# Designing a minibinder for a DUF2493 domain-containing protein

A loop tryptophan, with several arginines nearby, marks the binding site on this DUF2493 domain-containing protein from Mycosphaerellaceae. The starting binder was an 82-residue design with three helices.

Target sequence: MESPATSKPPSRMAFISGHIDLTEASFLTHYQAAIDKAIRENEHFILSNAGGADTLARQYLLAHGVHPSRITIWNHTPPERRKRDANATMRSIDESRTGEATLDSYRKQGLNVKVINGWHTERDAAMTAASDYDVLWVRPDEETKALYGEKYRPGRVSGTRKNKNRREEAANRG

Starting binder: QKSFSYLSDIRDFIDFHEEYILEFAESGSSSGGESEDDLFNDLADRFEVYFKVKRPNKEFTEEMRKEFIEFAKEEYELFKKQ

Modelled complex:
Amino acid sequence: MESPATSKPPSRMAFISGHIDLTEASFLTHYQAAIDKAIRENEHFILSNAGGADTLARQYLLAHGVHPSRITIWNHTPPERRKRDANATMRSIDESRTGEATLDSYRKQGLNVKVINGWHTERDAAMTAASDYDVLWVRPDEETKALYGEKYRPGRVSGTRKNKNRREEAANRG
Amino acid sequence: QKSFSYLSDIRDFIDFHEEYILEFAESGSSSGGESEDDLFNDLADRFEVYFKVKRPNKEFTEEMRKEFIEFAKEEYELFKKQ
């Protein structure tokens, strides 16, 4: 309908998610076009602080001139994680401390940070609810089997698939 | 035994899968068709794939797999205490 440069409808919010073992080549193949379109349309982005797709997307957005204020990093803090960290050995304690330092570094870069009290699944559901559409790629079974080889275990539903399903269910209701 | 090679990678991976580990701790020790050894081997297999993508120029060795499983077992026991 209208140009984003002069008349500004509310910016859409894209939820970028994907596999933690996504390669850069697969990221460019499956994510770049949709992200480039969202950048041109002055949209906003939410993503988690996971590896793979989330990290590649954060880096890509920043490298391509997206102002950090258009990006929100979502994290989660379940009560069980806090109990586990209190019981952890010294090596585990050292690793858990770097999580909060990372979030603080994002804030210093100008990124928005949101923390959900709950588990990964509750965070993802809240992210779907807070966004307008997904940018994701669900690895097909044949590619998953090739990646894992003899280690492939059929029947697992990826978090990426769960996000896609959740969006589709929400669209069917509304 | 103080630290493992790539401990931050192991920690990040385990944190990402903590929901799966917790679900197994609540149900898998009953007869859900998988044993604790199956859990740790599944996690190790997944970590190997994750490692190879993240560090394509590094070999994932049997020693690293054993270190990962040792770490995962310690974390699993912490989950069970909760």

All structures and outcomes here were computed from models of the interface, not measured. Each variant was built on and compared with the parent, the best design up to that point. Swaps always refer to binder positions.

## 1. Positions 16, 46 and 82

The first variant combined F to N at position 16, R to E at 46 and Q to N at 82. On the target, the old residues had touched I20, Y148 and R156, and K83 and R84, respectively. The set was computed to be strongly unfavorable. No reliable binding pose emerged; stripping nonpolar surface from I20 and Y148 may have contributed.

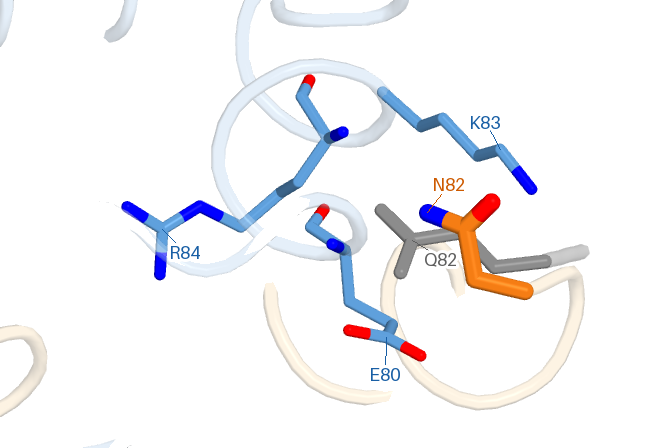
Q to N at position 82, overlaid on the parent's pose near E80, K83 and R84, with the old side chain gray, the new one orange and target residues blue. Dashes in these pictures mark polar contacts in a single prediction; the text counts only contacts that most of the models share.

## 2. Position 15

D to A at position 15 removed an aspartate that only grazed target R81. This swap was computed to be unfavorable, and the binder's placement became uncertain. So faint a contact does not explain the result.

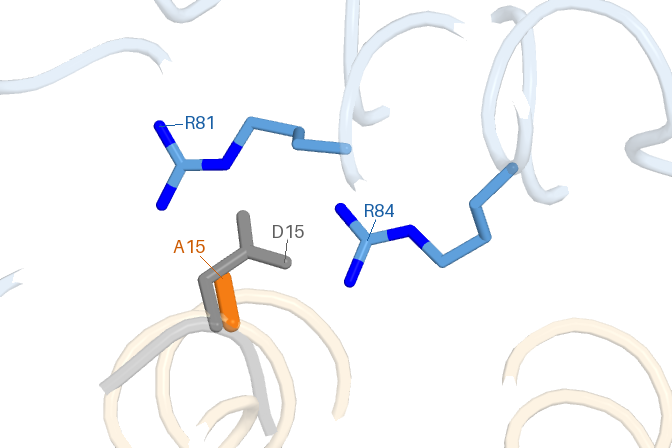
D to A at position 15, overlaid on the parent's pose near target R81 and R84.

## 3. Positions 4, 16 and 74

The swaps were F to K at position 4, F to L at 16 and E to Y at 74. F4 had no lasting target contact, F16 rested on target I20, and E74 formed a salt bridge with target R91. Together they were computed to be strongly unfavorable, leaving no dependable pose. Losing the ring or the charge pair could have been responsible.

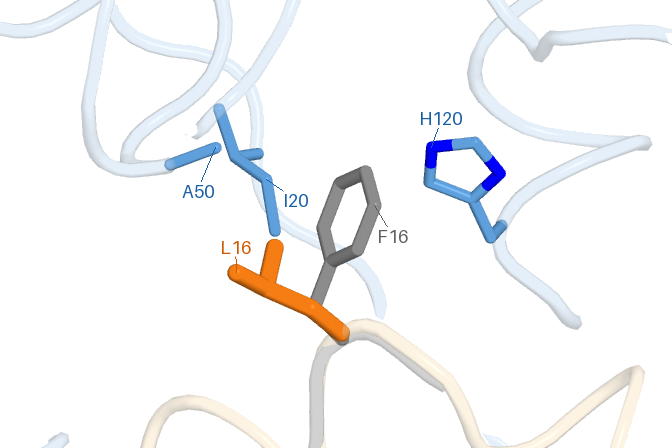
F to L at position 16, overlaid on the parent's pose near target I20, A50 and H120.

## 4. Positions 4, 15 and 45

This variant carried F to W at position 4, D to Q at 15 and D to W at 45. Of the old residues, only D45 was firmly engaged, lying against target K151 and pairing with R153. The outcome was computed to be strongly unfavorable, with no convincing pose. A bulky, neutral ring plausibly suited that basic patch less than an acid did.

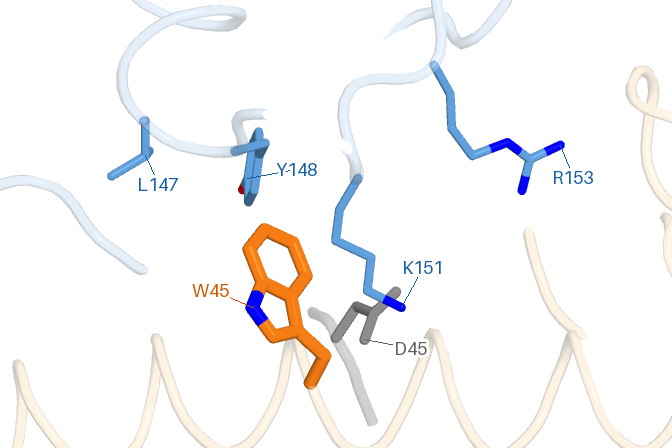
D to W at position 45, with target L147, Y148, K151 and R153.

## 5. Positions 34, 75 and 78

E to M at position 34, in a loop free of the target, accompanied E to L at 75 and L to Y at 78. E75 had formed a salt bridge with target R84, which L78 also touched. The combination was computed to be favorable and became the parent. In a shifted pose, L75 and Y78 both met target M90, and Y78 also reached R82. Covering the methionine's nonpolar side chain may have outweighed the lost salt bridge, though no swap was tested alone.

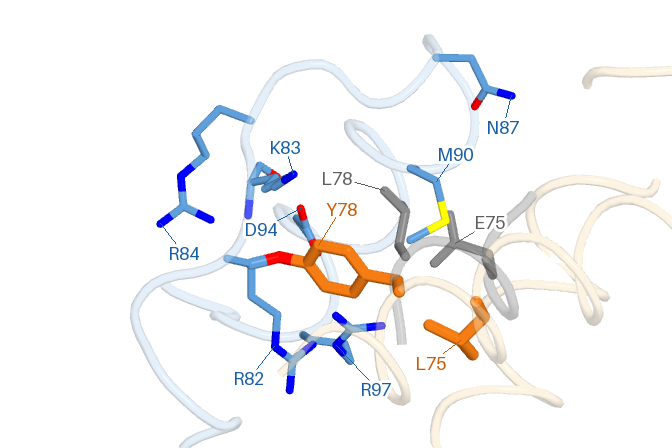
L to Y at position 78 and E to L at 75, with target residues including R82, R84 and M90.

## 6. Position 26

E to K at position 26 reversed the charge of a first-helix residue with no stable target contact. It was computed to be favorable and was carried forward. The lysine made no stable contact either, but the pose moved: binder F13 settled against target I20, and binder R11 paired with target D85. Any benefit was presumably indirect.

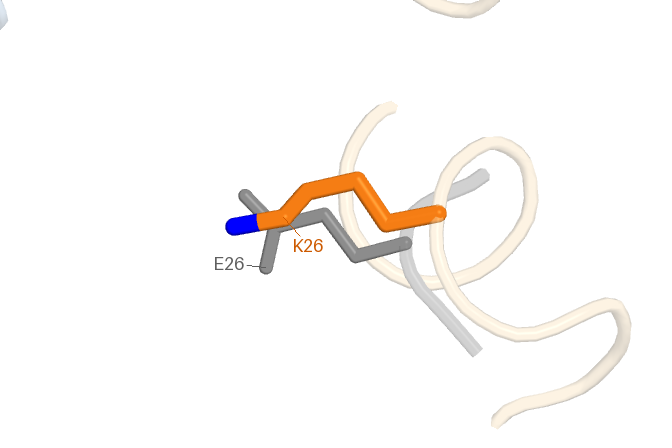
E to K at position 26, with no target residue close enough to draw.

## 7. Positions 54, 74 and 75

Next came K to M at position 54, E to W at 74 and L to D at 75. K54 had sat near the like-charged target R97, E74 had touched M90 and hydrogen-bonded to the R91 backbone, and L75 had lain against R84. The variant was computed to be neutral, so the parent stayed. M54 met target D21, W74 leaned on R84, and D75 formed a salt bridge with that arginine. Gains and losses may have cancelled.

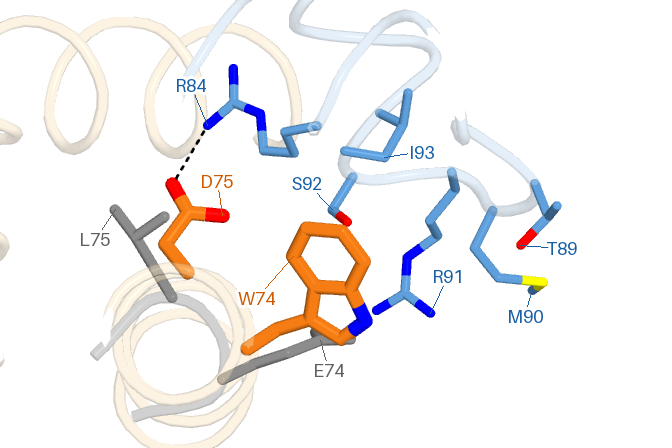
E to W at position 74 and L to D at 75, with target residues including R84, M90 and R91.

## 8. Position 15

D to A at position 15 was tried on the newer parent, where D15 paired with target R84 and hydrogen-bonded to R81 and S96. The swap was computed to be neutral and was not kept. Alanine merely brushed target I93, but new contacts elsewhere, including binder Y50 against target D21, perhaps compensated. The contrast with variant 2 suggests that a swap's cost depends on the surrounding design.

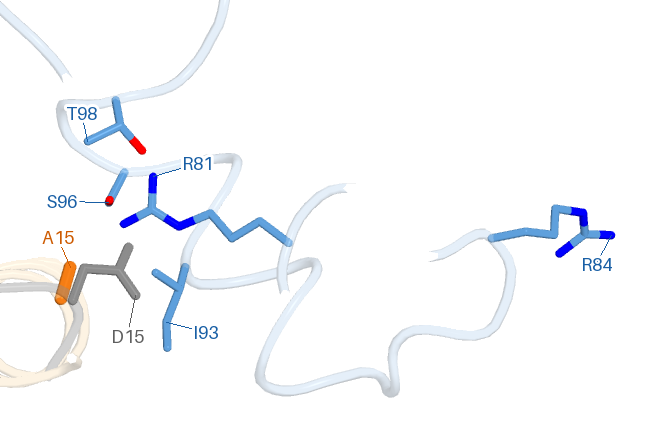
D to A at position 15, with target residues including R81, R84, I93 and S96.

## 9. Positions 11, 41 and 50

R to E at position 11, N to D at 41 and Y to E at 50 each introduced an acid. R11 had paired with target D85 while lying near R84, N41 had skimmed R153, and Y50 had covered I20. The trio was computed to be strongly unfavorable, and no trustworthy pose remained. Although the site is rich in arginine, acids probably made poor neighbours for D85 and the nonpolar I20.

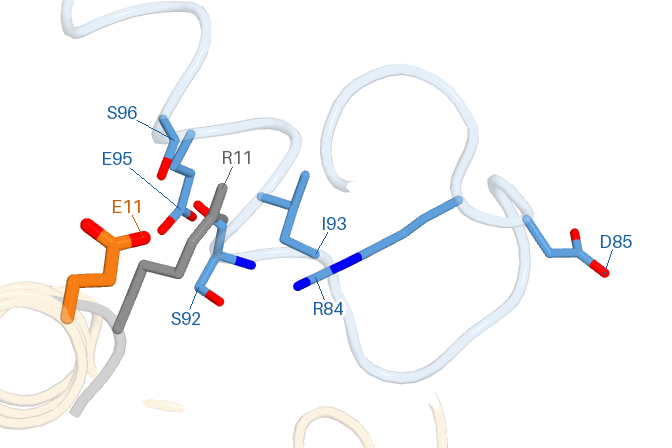
R to E at position 11, with target residues including R84 and D85.

## 10. Positions 7, 19 and 49

Here the swaps were L to Q at position 7, E to S at 19 and V to T at 49. L7 had no persistent contact, E19 lay against target W119 and hydrogen-bonded to T121, and V49 sat on L147 and Y148. The result was computed to be strongly unfavorable, without a credible pose. Serine may have been too short to reach T121, and threonine brought a hydroxyl to a hydrophobic patch.

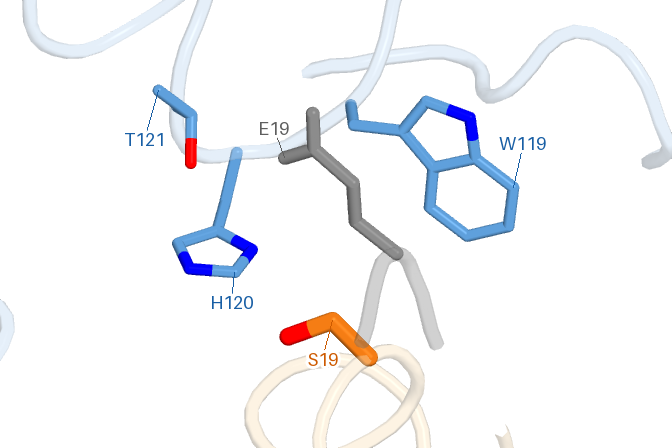
E to S at position 19, with target W119, H120 and T121.

## 11. Positions 16, 49 and 75

F to Y at position 16 came with V to F at 49 and L to A at 75. The old residues had touched target I20, A50 and H120, then L147 and Y148, then R84. This set was computed to be strongly unfavorable. The binder could not be placed reliably, so crowding by the larger side chains is only a possible explanation.

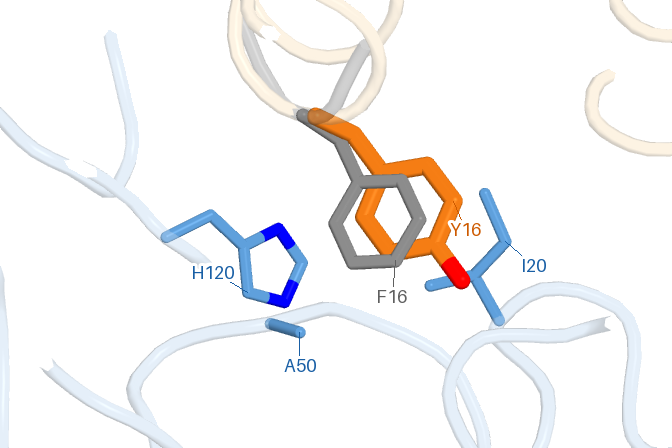
F to Y at position 16, overlaid on the parent's pose near target I20, A50 and H120.

## 12. Positions 16, 74 and 82

The variant joined F to M at position 16, E to K at 74 and Q to L at 82. F16 had contacted target I20, A50 and H120, E74 had engaged M90 and R91, and Q82 had grazed K83. The net effect was computed to be neutral, and the parent was retained. M16 kept I20 and A50, K74 just reached M90, and L82 met E80. Flexible, nonpolar methionine seemed a workable stand-in for phenylalanine.

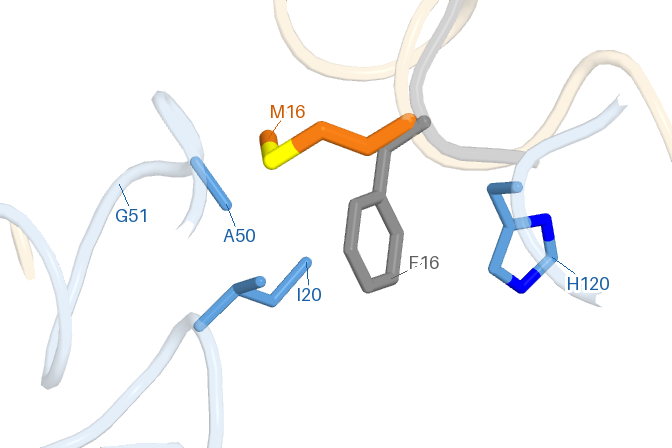
F to M at position 16, with target I20, A50, G51 and H120.

## 13. Positions 12, 16 and 42

D to Y at position 12, F to T at 16 and D to Q at 42 were made together. D12 had paired with target R97, F16 had covered I20, A50 and H120, and D42 had bridged R153 and R156. The swaps were computed to be strongly unfavorable and yielded no dependable pose. Removing acids from arginine partners while shrinking a hydrophobic contact was likely too costly.

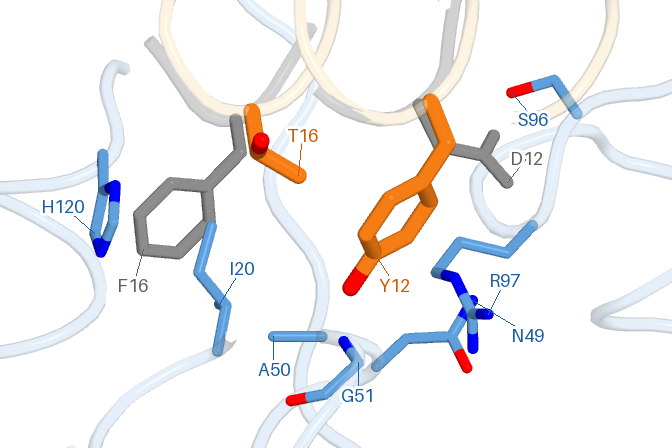
F to T at position 16 and D to Y at 12, overlaid on the parent's pose near target I20, A50, R97 and H120.

## 14. Positions 16, 50 and 79

This variant had F to Y at position 16, Y to M at 50 and F to Y at 79. F16 and Y50 had shared target I20, while F79 touched E80. It was computed to be unfavorable. The pose shifted, with Y16 hydrogen-bonding to target G159 and T160, M50 touching I20 and D21, and Y79 meeting W119. Binder F13 left I20, a loss the new polar bonds may not have repaid.

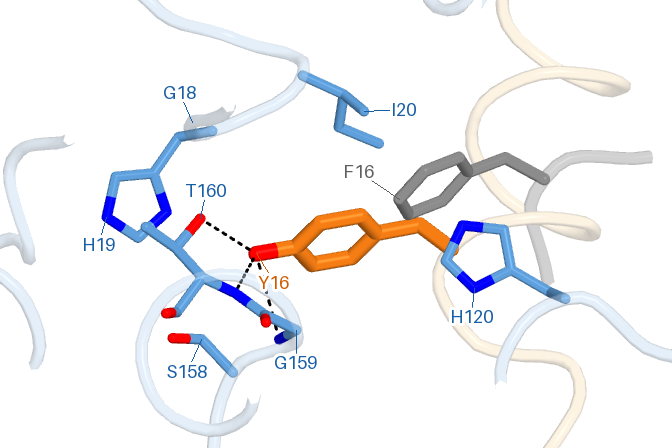
F to Y at position 16, with target residues including I20, G159 and T160.

## 15. Positions 12, 34 and 46

D to E at position 12 was combined with M to Y at 34 and R to W at 46. D12 had paired with target R97, M34 was unengaged, and R46 lay along Y148 and the like-charged R156. The change was computed to be strongly unfavorable. W46 touched Y148, R153 and R156, but the pose moved, E12 traded R97 for the G51 backbone, and binder D42 lost its salt bridge to R156. Those broken charge pairs may have outweighed any relief of repulsion.

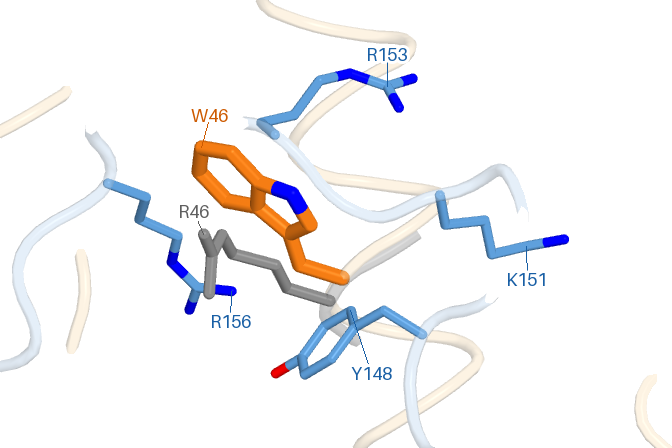
R to W at position 46, with target Y148, K151, R153 and R156.

## 16. Positions 32, 54 and 79

G to D at position 32, a loop residue without lasting target contact, joined K to M at 54 and F to Y at 79. K54 had been near target R97, and F79 against E80. The variant was computed to be favorable and replaced the parent. D32 stayed free, Y79 kept E80, and both M54 and binder Y50 met target D21. Removing a positive charge near R97 may have helped, but the swaps at 54 and 79 had each appeared earlier in variants that brought no gain, so credit is unresolved.

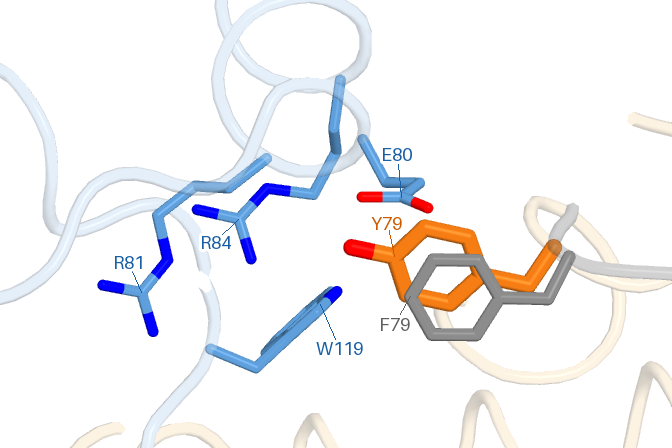
F to Y at position 79, with target E80, R81, R84 and W119.

## 17. Positions 16, 78 and 79

The swaps were F to E at position 16, Y to F at 78 and Y to F at 79. F16 had touched target I20, Y78 had lain on R84 and M90 with a hydrogen bond to the R84 backbone, and Y79 had met E80. The set was computed to be unfavorable. E16 gained a salt bridge with target R156, but in the shifted pose both new phenylalanines met W119. Neither F78 nor binder L75 covered M90, which may account for the decline.

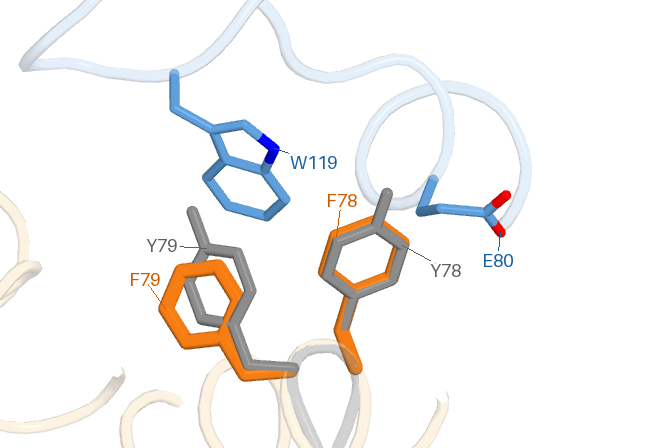
Y to F at positions 78 and 79, with the parent overlaid on the new pose near target E80 and W119.

## The resulting design

Variant 16 was the best overall, computed to be much more favorable than the start, with a confidently predicted interface. It carried the swaps from variants 5, 6 and 16.

Final binder: QKSFSYLSDIRDFIDFHEEYILEFAKSGSSSDGMSEDDLFNDLADRFEVYFKVMRPNKEFTEEMRKEFIEFAKELYEYYKKQ

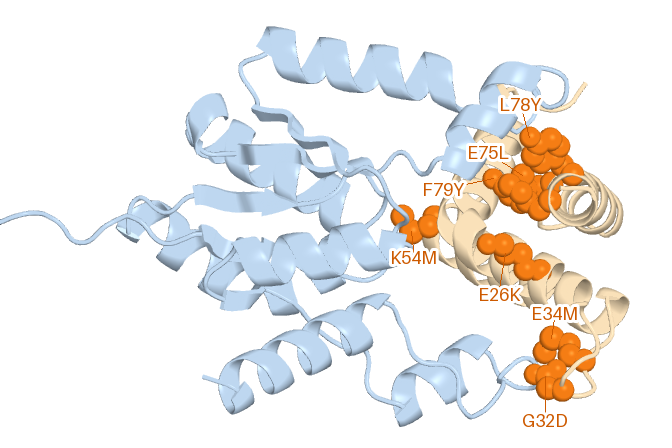
The final complex, with the target pale blue, the binder pale orange and the changed side chains as orange spheres.

## What the target wants

The predictions favor hydrophobic contacts bordered by acids. Binder F13, F16 and Y50 covered target I20, V49 fitted against L147 and Y148, L22 lay on W119, and L75 and Y78 covered M90. Among the acids, binder D15 and E18 paired with target R81, E18 also with R84, D42 with R153 and R156, and E48 with K151, while E19 hydrogen-bonded to T121.

The predictions lean against polar residues at position 16, where methionine was the only replacement in a variant that held level. They also discourage shortening E19, altering V49, neutralizing D42 or D45, and placing an acid at 50 or tryptophan at 46. These cautions all come from combined swaps, so they apply more firmly to the patches than to any single position.